Q: The target is a DUF4242 domain-containing protein from a Dehalococcoidia bacterium.

Target sequence: MGLYKVRRVVGELAQDEVDAAALRSIWCLSDYPNVTWHHSMWDKEAGELICLYEAPNEEIIREHAEAARLPCDEVREVSFIDPQEYLHG

Starting nanobody, numbered sequentially along the chain: QVQLQESGGGLVQAGGSLRLSCAAAGRTDSLLSVGWFRQAPGKEREFVGTMYLSSGTTYYADSVKGRFIISRDNAKNTVYLQMNSLKPEDTAVYYCAAAEGLGIKPEDFEYWGQGTQVTVSS

Predicted starting complex, target first:
């Protein structure tokens, strides 16, 4: 299991397109029980979605993206840095 | 199960206008977007613009922004590319493409037309 960042080049979207894509993605995830979607960031100015997943490997993330009709322009394993781990007191 | 047919290409002088049409047939109810791409000889296929069909939201490459306009006629299942203030650099084969999902790159589109030639003379 690893944590993966997925960059998706989508251009300009309205909220309706984002909502539809999210619902399709969730529906497709029922076929991928080892994949957990954490959340996504929508960079409207860059025309990109940055999505964060836990998954066994990159290939399963790309398979899910194909099923959900989502662009999969970059997939990289990443580590999360949580500020809470550095608070003392 | 979607067929796309471009039309409206031709020869035009610089500063002129053309309107390309993209007629869609088949199972078009699943389509989310239509895009226009172009390819000049010896170059890679280049993004021109897209329309997301639910909202009508359009997005254009910087090189054509303000000069090209994507519109549609839902009754005819047709999307148009109005090309104004044409330049010799706009000379290319223009392709209509359609997708069932998100994205603006050629690989994000499942269905493609055969292309129509646009030639802009100086």
């Amino acid at each position: 299991m690893g944590l993966y960042k997925v960059r998706r080049v989508v251009g300009e979207l309205a909220q309706d397109e984002v909502d539809a894509a999210a619902l399709r993605s969730i529906w497709c995830l029922s076929d991928y029980p080892n994949v957990t979607w954490h959340h996504s960031m929508w960079d409207k100015e860059a025309g990109e979605l940055i999505c964060l997943y836990e998954a066994p490997n990159e290939e399963i993330i790309r398979e899910h993206a194909e099923a959900a009709r989502l662009p999969c322009d970059e997939v990289r394993e990443v580590s999360f840095i949580d500020p809470q781990e550095y608070l003392h007191g | 199960q979607v067929q796309l047919q471009e039309s409206g290409g031709g020869l035009v002088q610089a500063g002129g206008s053309l309107r390309l049409s993209c007629a869609a047939a088949g199972r078009t109810d699943s389509l989310l977007s239509v895009g226009w791409f172009r390819q000049a000889p010896g170059k890679e296929r280049e993004f021109v613009g897209t329309m997301y069909l639910s909202s009508g939201t359009t997005y254009y490459a910087d090189s054509v922004k303000g000069r090209f306009i994507i519109s549609r006629d839902n009754a005819k299942n047709t999307v148009y590319l109005q090309m104004n203030s044409l330049k010799p650099e706009d000379t290319a084969v223009y392709y209509c493409a359609a997708a069932e999902g998100l994205g603006i790159k050629p690989e994000d589109f499942e269905y493609w037309g055969q292309g129509t030639q646009v030639t802009v003379s100086s």

A: All structures and outcomes here are predictions, not measurements, and real binding may differ.

Q: Does the Asp108Asn variant weaken or strengthen the nanobody's association with the target?

A: It is predicted to strengthen it, and becomes the current lead. In the binder's CDR3, both Asp108 and its replacement rest against target Pro71. Binder Ser54 also gains a hydrogen bond to target Glu17. A neutral amide may suit the nonpolar proline better than a charge does, though the contacts leave the cause open.

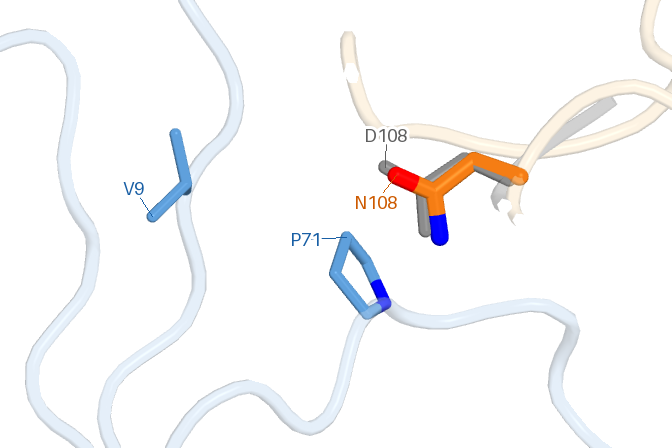
Asp108Asn near target Val9 and Pro71, with the old side chain gray, the new one orange and target residues blue. The close-ups each come from a single predicted structure, whose polar contacts are dashed; only those that persist from model to model count as bonds in the text.

Q: I'm worried Tyr52Met might wreck binding. Should I be?

A: No, it is expected to enhance it, so the current lead now carries Asp108Asn/Tyr52Met. In CDR2, Tyr52 lies against target Leu13 and Glu17 and hydrogen-bonds to the backbone of Val10. Methionine keeps the packing but gives up that bond, and binder Ser54 loses its bond to Glu17. A flexible, nonpolar chain may simply fit beside Leu13 better than a rigid ring.

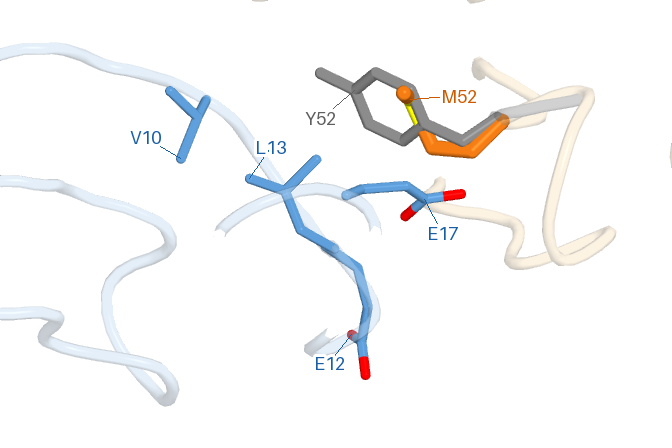
Tyr52Met with target Val10, Glu12, Leu13 and Glu17.

Q: How would Tyr59Leu change the interaction with the target?

A: It would weaken it, by prediction, and is dropped. The ring of CDR2's Tyr59 covers Gly11 and Glu12 in a target loop, which leucine only grazes. Binder Lys105 also loses packing against target Asp73, while Ser54 regains its bond to Glu17. Glycine leaves the backbone exposed, and a broad, flat ring probably covers it better than a shorter, branched chain.

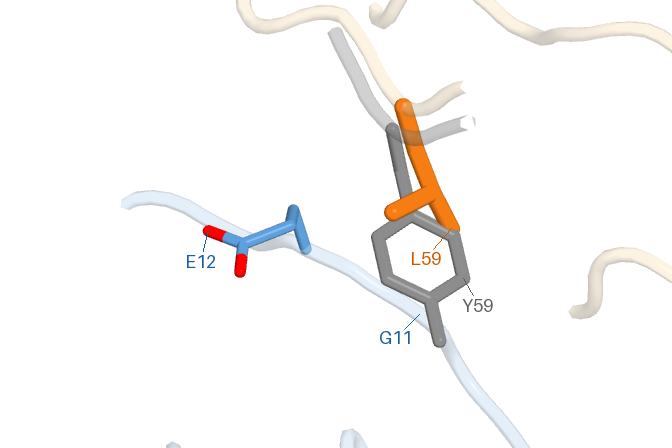
Tyr59Leu beside target Gly11 and Glu12.

Q: Characterise the binding outcome of Gly103Gln.

A: Severely impaired binding is predicted, so glycine stays. Gly103 in CDR3 just brushes target Val9, Val10 and Pro71. With glutamine, the complex has no reliable modelled arrangement, so there are no new contacts to interpret. There may be too little room for a side chain here.

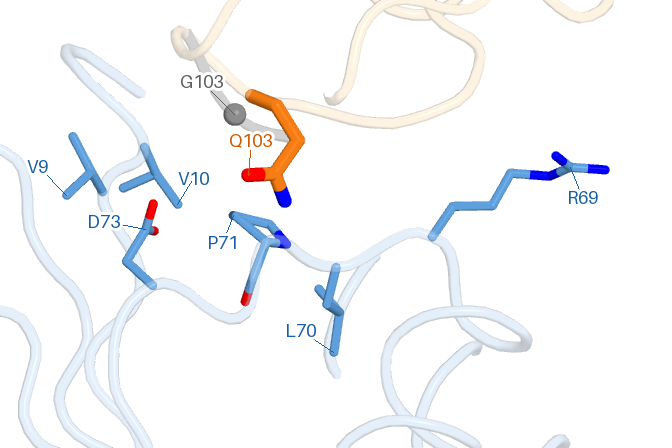
Gly103Gln laid onto the earlier design's pose, with target Val9, Val10, Arg69, Leu70, Pro71 and Asp73.

Q: Is the Gly101Tyr variant predicted to strengthen or weaken binding?

A: Predicted to weaken it, and the current lead stands. CDR3's Gly101 lightly meets target Arg69, whereas tyrosine presses against Arg69 and Glu66 and hydrogen-bonds to the latter. Its binder neighbours lose out: Glu100 gives up its salt bridge to target Arg69 and its backbone bond to Arg24, and Leu102 loses Val10. The bulky ring seems to win its contacts by displacing the loop.

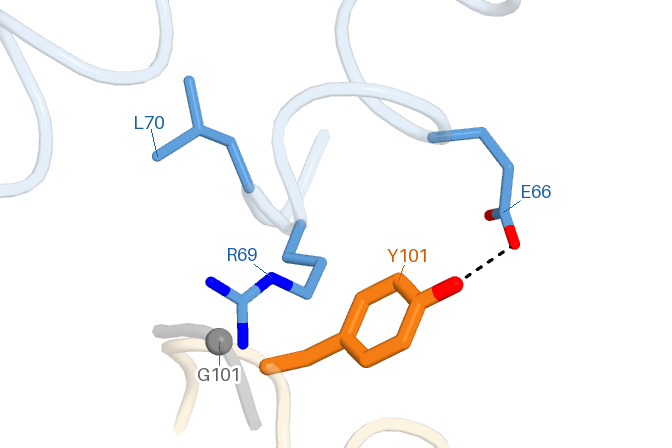
Gly101Tyr with target Glu66, Arg69 and Leu70.

Q: Could you advise me whether Asn108Met weakens or strengthens the binder's grip?

A: It greatly weakens the predicted grip and is not kept. In the current lead, Asn108 only skims target Pro71, while methionine settles against both Leu70 and Pro71. However, binder Leu102 loses Pro71 and Ile104 loses Gly11, even as Glu107 moves clear of the like-charged target Asp73. A hydrophobic residue here may disturb how CDR3 sits.

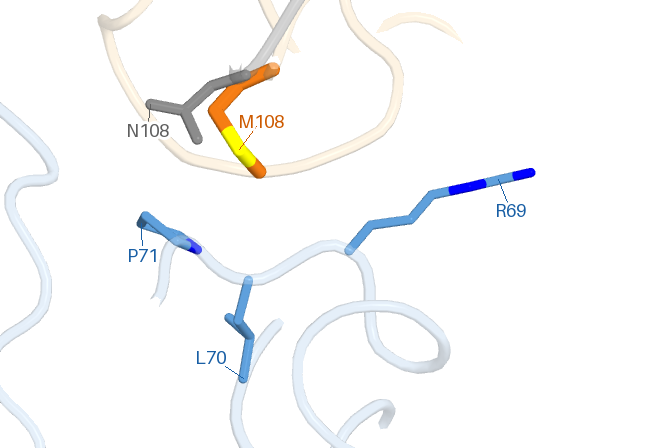
Asn108Met near target Arg69, Leu70 and Pro71.

Q: Does Gly103Ala weaken or strengthen the association?

A: It weakens the computed association drastically, and glycine stays. As with glutamine, the light contact with target Val9, Val10 and Pro71 gives way to a complex that cannot be placed with confidence. Since even a methyl group is too much, this CDR3 position probably needs either glycine's tiny size or the backbone angles it allows.

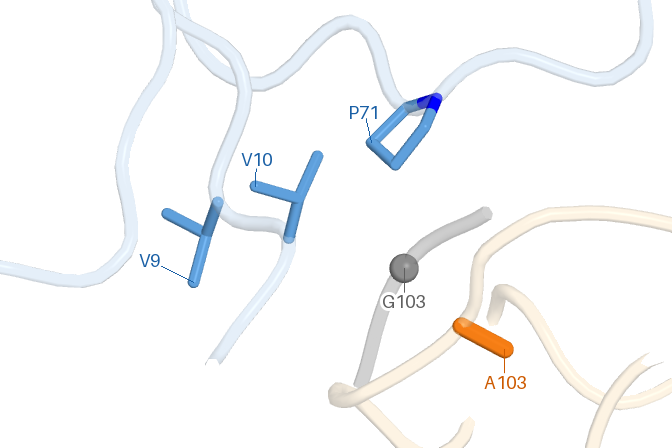
Gly103Ala with target Val9, Val10 and Pro71.

Q: I'm worried Met52Lys might ruin binding. Should I be?

A: Yes, binding is predicted to worsen sharply, so methionine remains. Lysine still touches target Glu17 but loses Leu13, and binder Ser55 loses its hydrogen bonds to Glu17. Binder Asn108 does sit closer to Pro71. A positive charge near glutamate looks attractive, but this spot apparently favors nonpolar contact with Leu13, which both methionine and tyrosine supply.

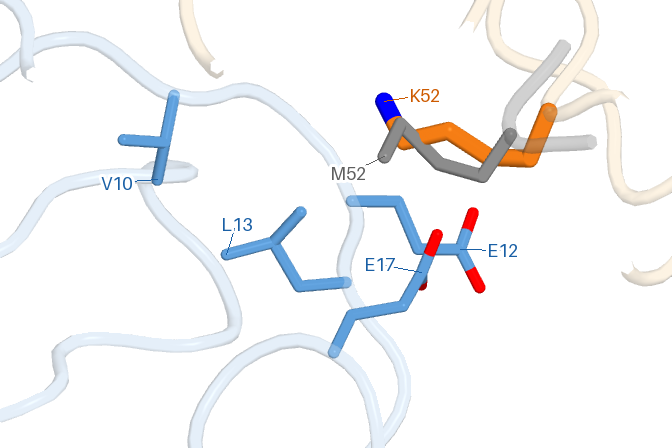
Met52Lys with target Val10, Glu12, Leu13 and Glu17.

Q: How would Asn108Ile change the interaction?

A: It would weaken the modelled interaction greatly, and asparagine is retained. Isoleucine trades a glancing touch on target Pro71 for no lasting contact at all. Binder Leu102 loses target Ala21 and Leu70, and Glu100 loses its backbone bond to Arg24, although Ser54 bonds to Glu17 again. Both hydrophobic replacements unsettle Leu102, suggesting that a small polar residue at 108 helps maintain CDR3's shape.

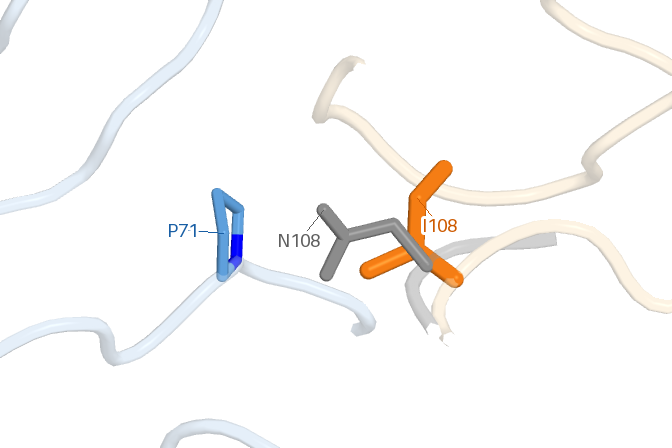
Asn108Ile near target Pro71.

Q: Characterise the binding outcome of Ser54Thr.

A: Essentially unchanged binding is predicted, and the edit is not carried forward. Ser54 in CDR2 brushes target Asp16 and Glu17, and threonine brushes only Glu17. At this edge of the interface, an extra methyl group seems to matter little.

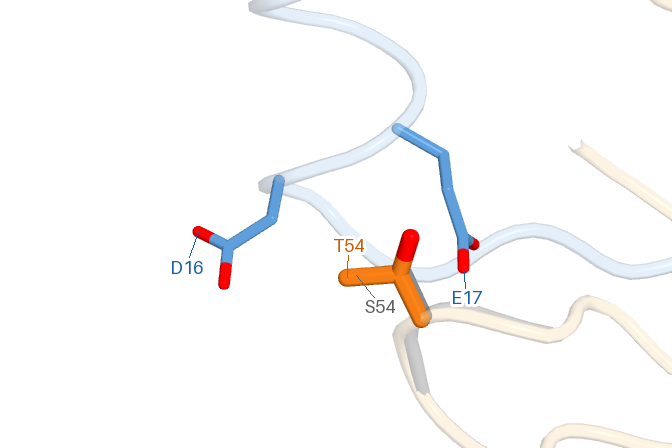
Ser54Thr beside target Asp16 and Glu17.

Q: Is Glu110Asp predicted to strengthen or weaken binding?

A: Neither; predicted binding stays about the same, and glutamate stays. Glu110 in CDR3 forms a salt bridge with target Arg69, and so does the shorter aspartate. The long, flexible arginine can presumably reach either acid.

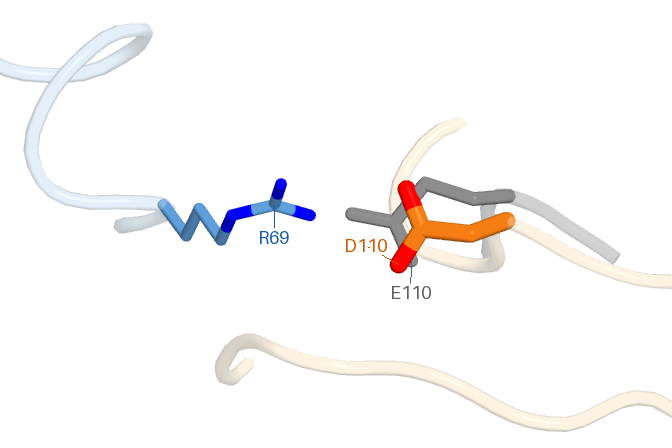
Glu110Asp with target Arg69.

Q: Could you tell me whether Thr57Leu weakens or strengthens the grip?

A: It strengthens the predicted grip and joins Asp108Asn/Tyr52Met in the current lead. In CDR2, Thr57 contacts only target Glu12, while leucine extends along the loop to Leu13 and Ala14 as well. Binder Ser54 now rests against Glu17, and Ile104 loses Gly11. The gain plausibly comes from covering more of this nonpolar patch, close to Met52.

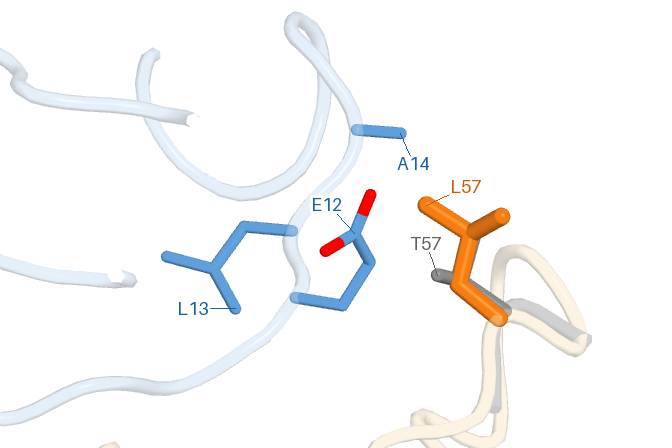
Thr57Leu with target Glu12, Leu13 and Ala14.

Q: Does Leu57Met weaken or strengthen the association?

A: It is expected to weaken it, so leucine is kept. Methionine reaches the same target residues, Glu12, Leu13 and Ala14, while in CDR3 binder Glu110 loses its salt bridge to Arg69. The local contacts don't explain the drop, though leucine's branched, less flexible chain may fit this surface more snugly.

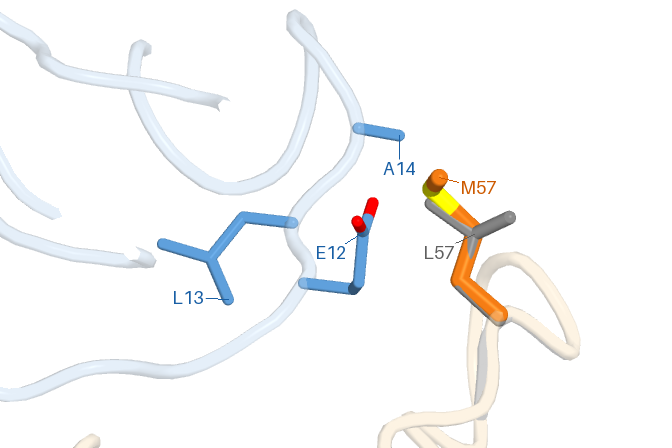
Leu57Met with target Glu12, Leu13 and Ala14.

Q: I'm worried Glu110Arg might wreck binding. Should I be?

A: No, it seems to leave predicted binding alone, and the current lead is unchanged. Arginine abandons the salt bridge to target Arg69 and finds no stable partner. Binder Glu100 also loses its bridge to Arg69 and its backbone bond to Arg24, and Lys105 comes near the like-charged target Arg7. These charge pairs apparently add little, perhaps because water competes for them. That also makes the lost bridge a doubtful explanation for Leu57Met.

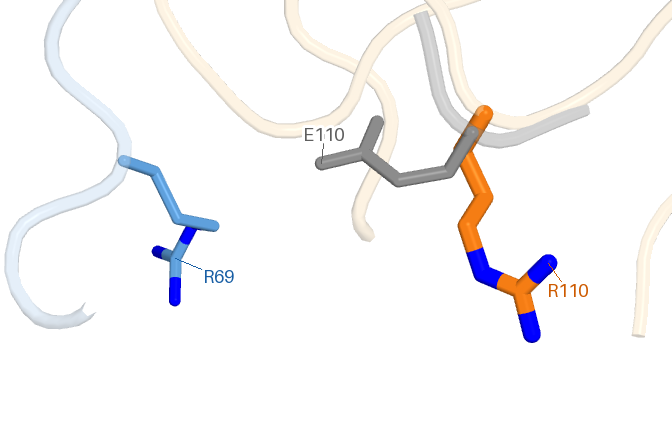
Glu110Arg near target Arg69.

Q: How would Ser54Pro change the interaction?

A: It likely wouldn't change the modelled interaction, and serine stays. Both residues lie against Glu17, on a target helix. Proline has no hydroxyl and restricts the backbone, so its acceptance suggests that this CDR2 position needs neither a side-chain hydrogen bond nor much flexibility.

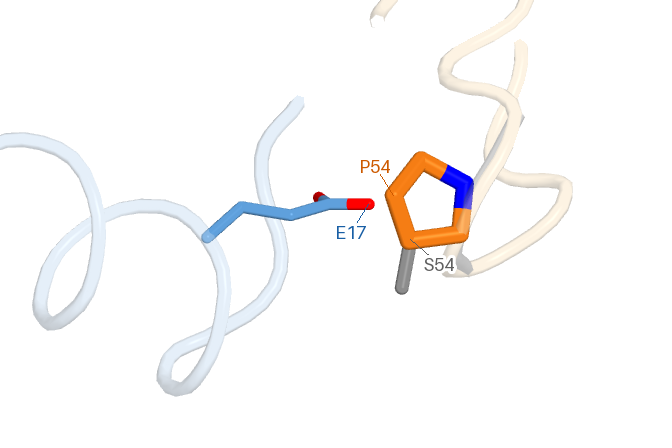
Ser54Pro beside target Glu17.

Q: Characterise the binding outcome of Glu100Leu.

A: About the same computed binding, so it is not adopted. CDR3's Glu100 lies along target Arg69, forms a salt bridge with it, and bonds through its own backbone to Arg24. Leucine keeps only the packing against Arg69. Nonpolar contact may be enough here, which again suggests that the charge is dispensable.

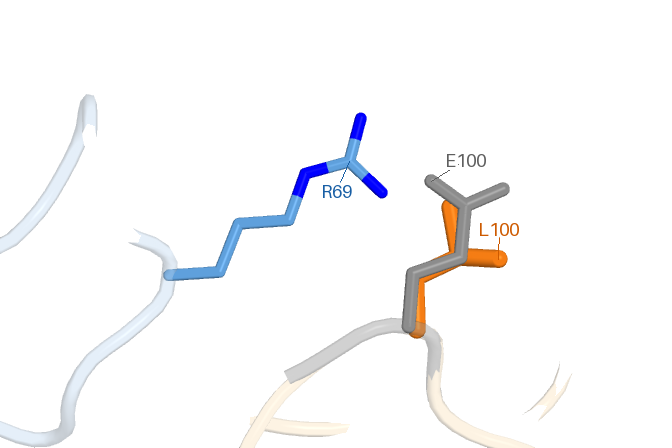
Glu100Leu with target Arg69.

Q: Is Glu107Arg predicted to strengthen or weaken binding?

A: Neither; the prediction hardly moves, and the current lead holds. Glu107 in CDR3 sits near target Asp73, negative beside negative. Arginine removes that pairing but only grazes Cys72 and Asp73, without forming a salt bridge. The repulsion probably costs little to begin with.

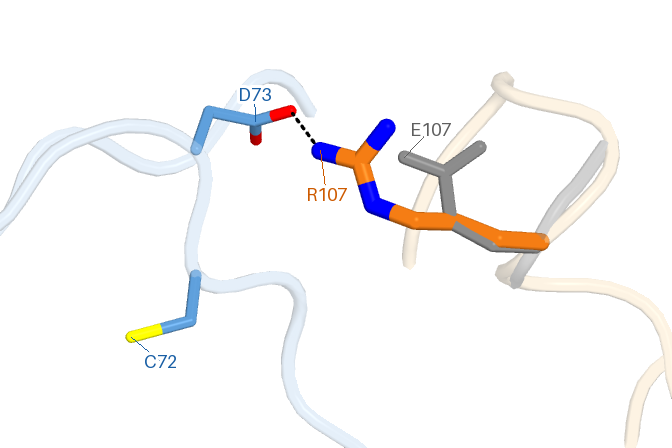
Glu107Arg near target Cys72 and Asp73.

Q: Could you advise me whether Lys105Arg weakens or strengthens the grip?

A: Neither, the predicted grip is essentially unchanged, and lysine remains. CDR3's Lys105 both leans on Asp73, in a target strand, and forms a salt bridge with it. Arginine keeps the bridge without the packing, so either positive side chain appears to serve.

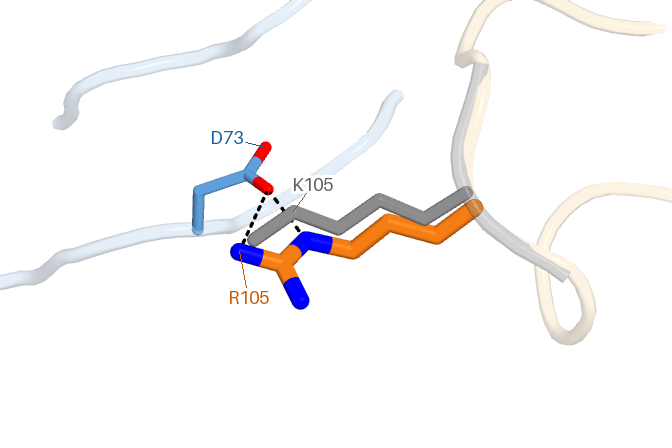
Lys105Arg with target Asp73.

Q: Which design comes out best overall?

A: The one carrying Tyr52Met/Thr57Leu/Asp108Asn. Its predicted binding is far better than that of the starting nanobody, and its interface is modelled with confidence.

Final sequence: QVQLQESGGGLVQAGGSLRLSCAAAGRTDSLLSVGWFRQAPGKEREFVGTMMLSSGLTYYADSVKGRFIISRDNAKNTVYLQMNSLKPEDTAVYYCAAAEGLGIKPENFEYWGQGTQVTVSS

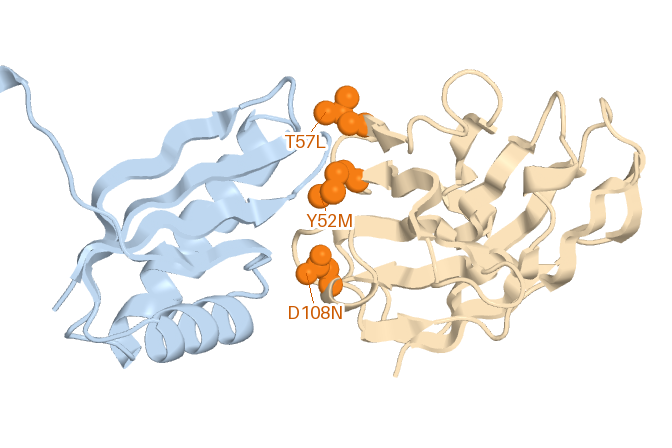
The whole final complex, with the target pale blue, the binder pale orange and the side chains changed by Tyr52Met/Thr57Leu/Asp108Asn as orange spheres.

Q: What does this target want from a binder?

A: The predictions favor close, largely nonpolar coverage of the target loop from Val10 to Ala14. In CDR2, that means a flexible nonpolar methionine at 52 against Leu13, a branched leucine at 57 along Glu12 to Ala14, and an aromatic ring at 59 over Gly11 and Glu12. Binder Ser55 adds hydrogen bonds to target Glu17.

In CDR3, Leu102 sits among target Val10, Leu13, Ala21 and Leu70 and bonds backbone to backbone with Arg69, while Ile104 meets Val9. Neither is edited, so their importance is inferred from contacts. Around them, the predictions favor glycine at 101 and especially 103, and a small, neutral polar residue at 108.

Binder positions 54, 100, 107 and 110 tolerate the replacements tried, and 105 accepts either lysine or arginine opposite Asp73, but none of these offers a predicted gain. The things to avoid are a side chain at 103, bulk at 101, hydrophobic residues at 108, a positive charge at 52, and trading the ring at 59 or the leucine at 57 for a less well fitting chain.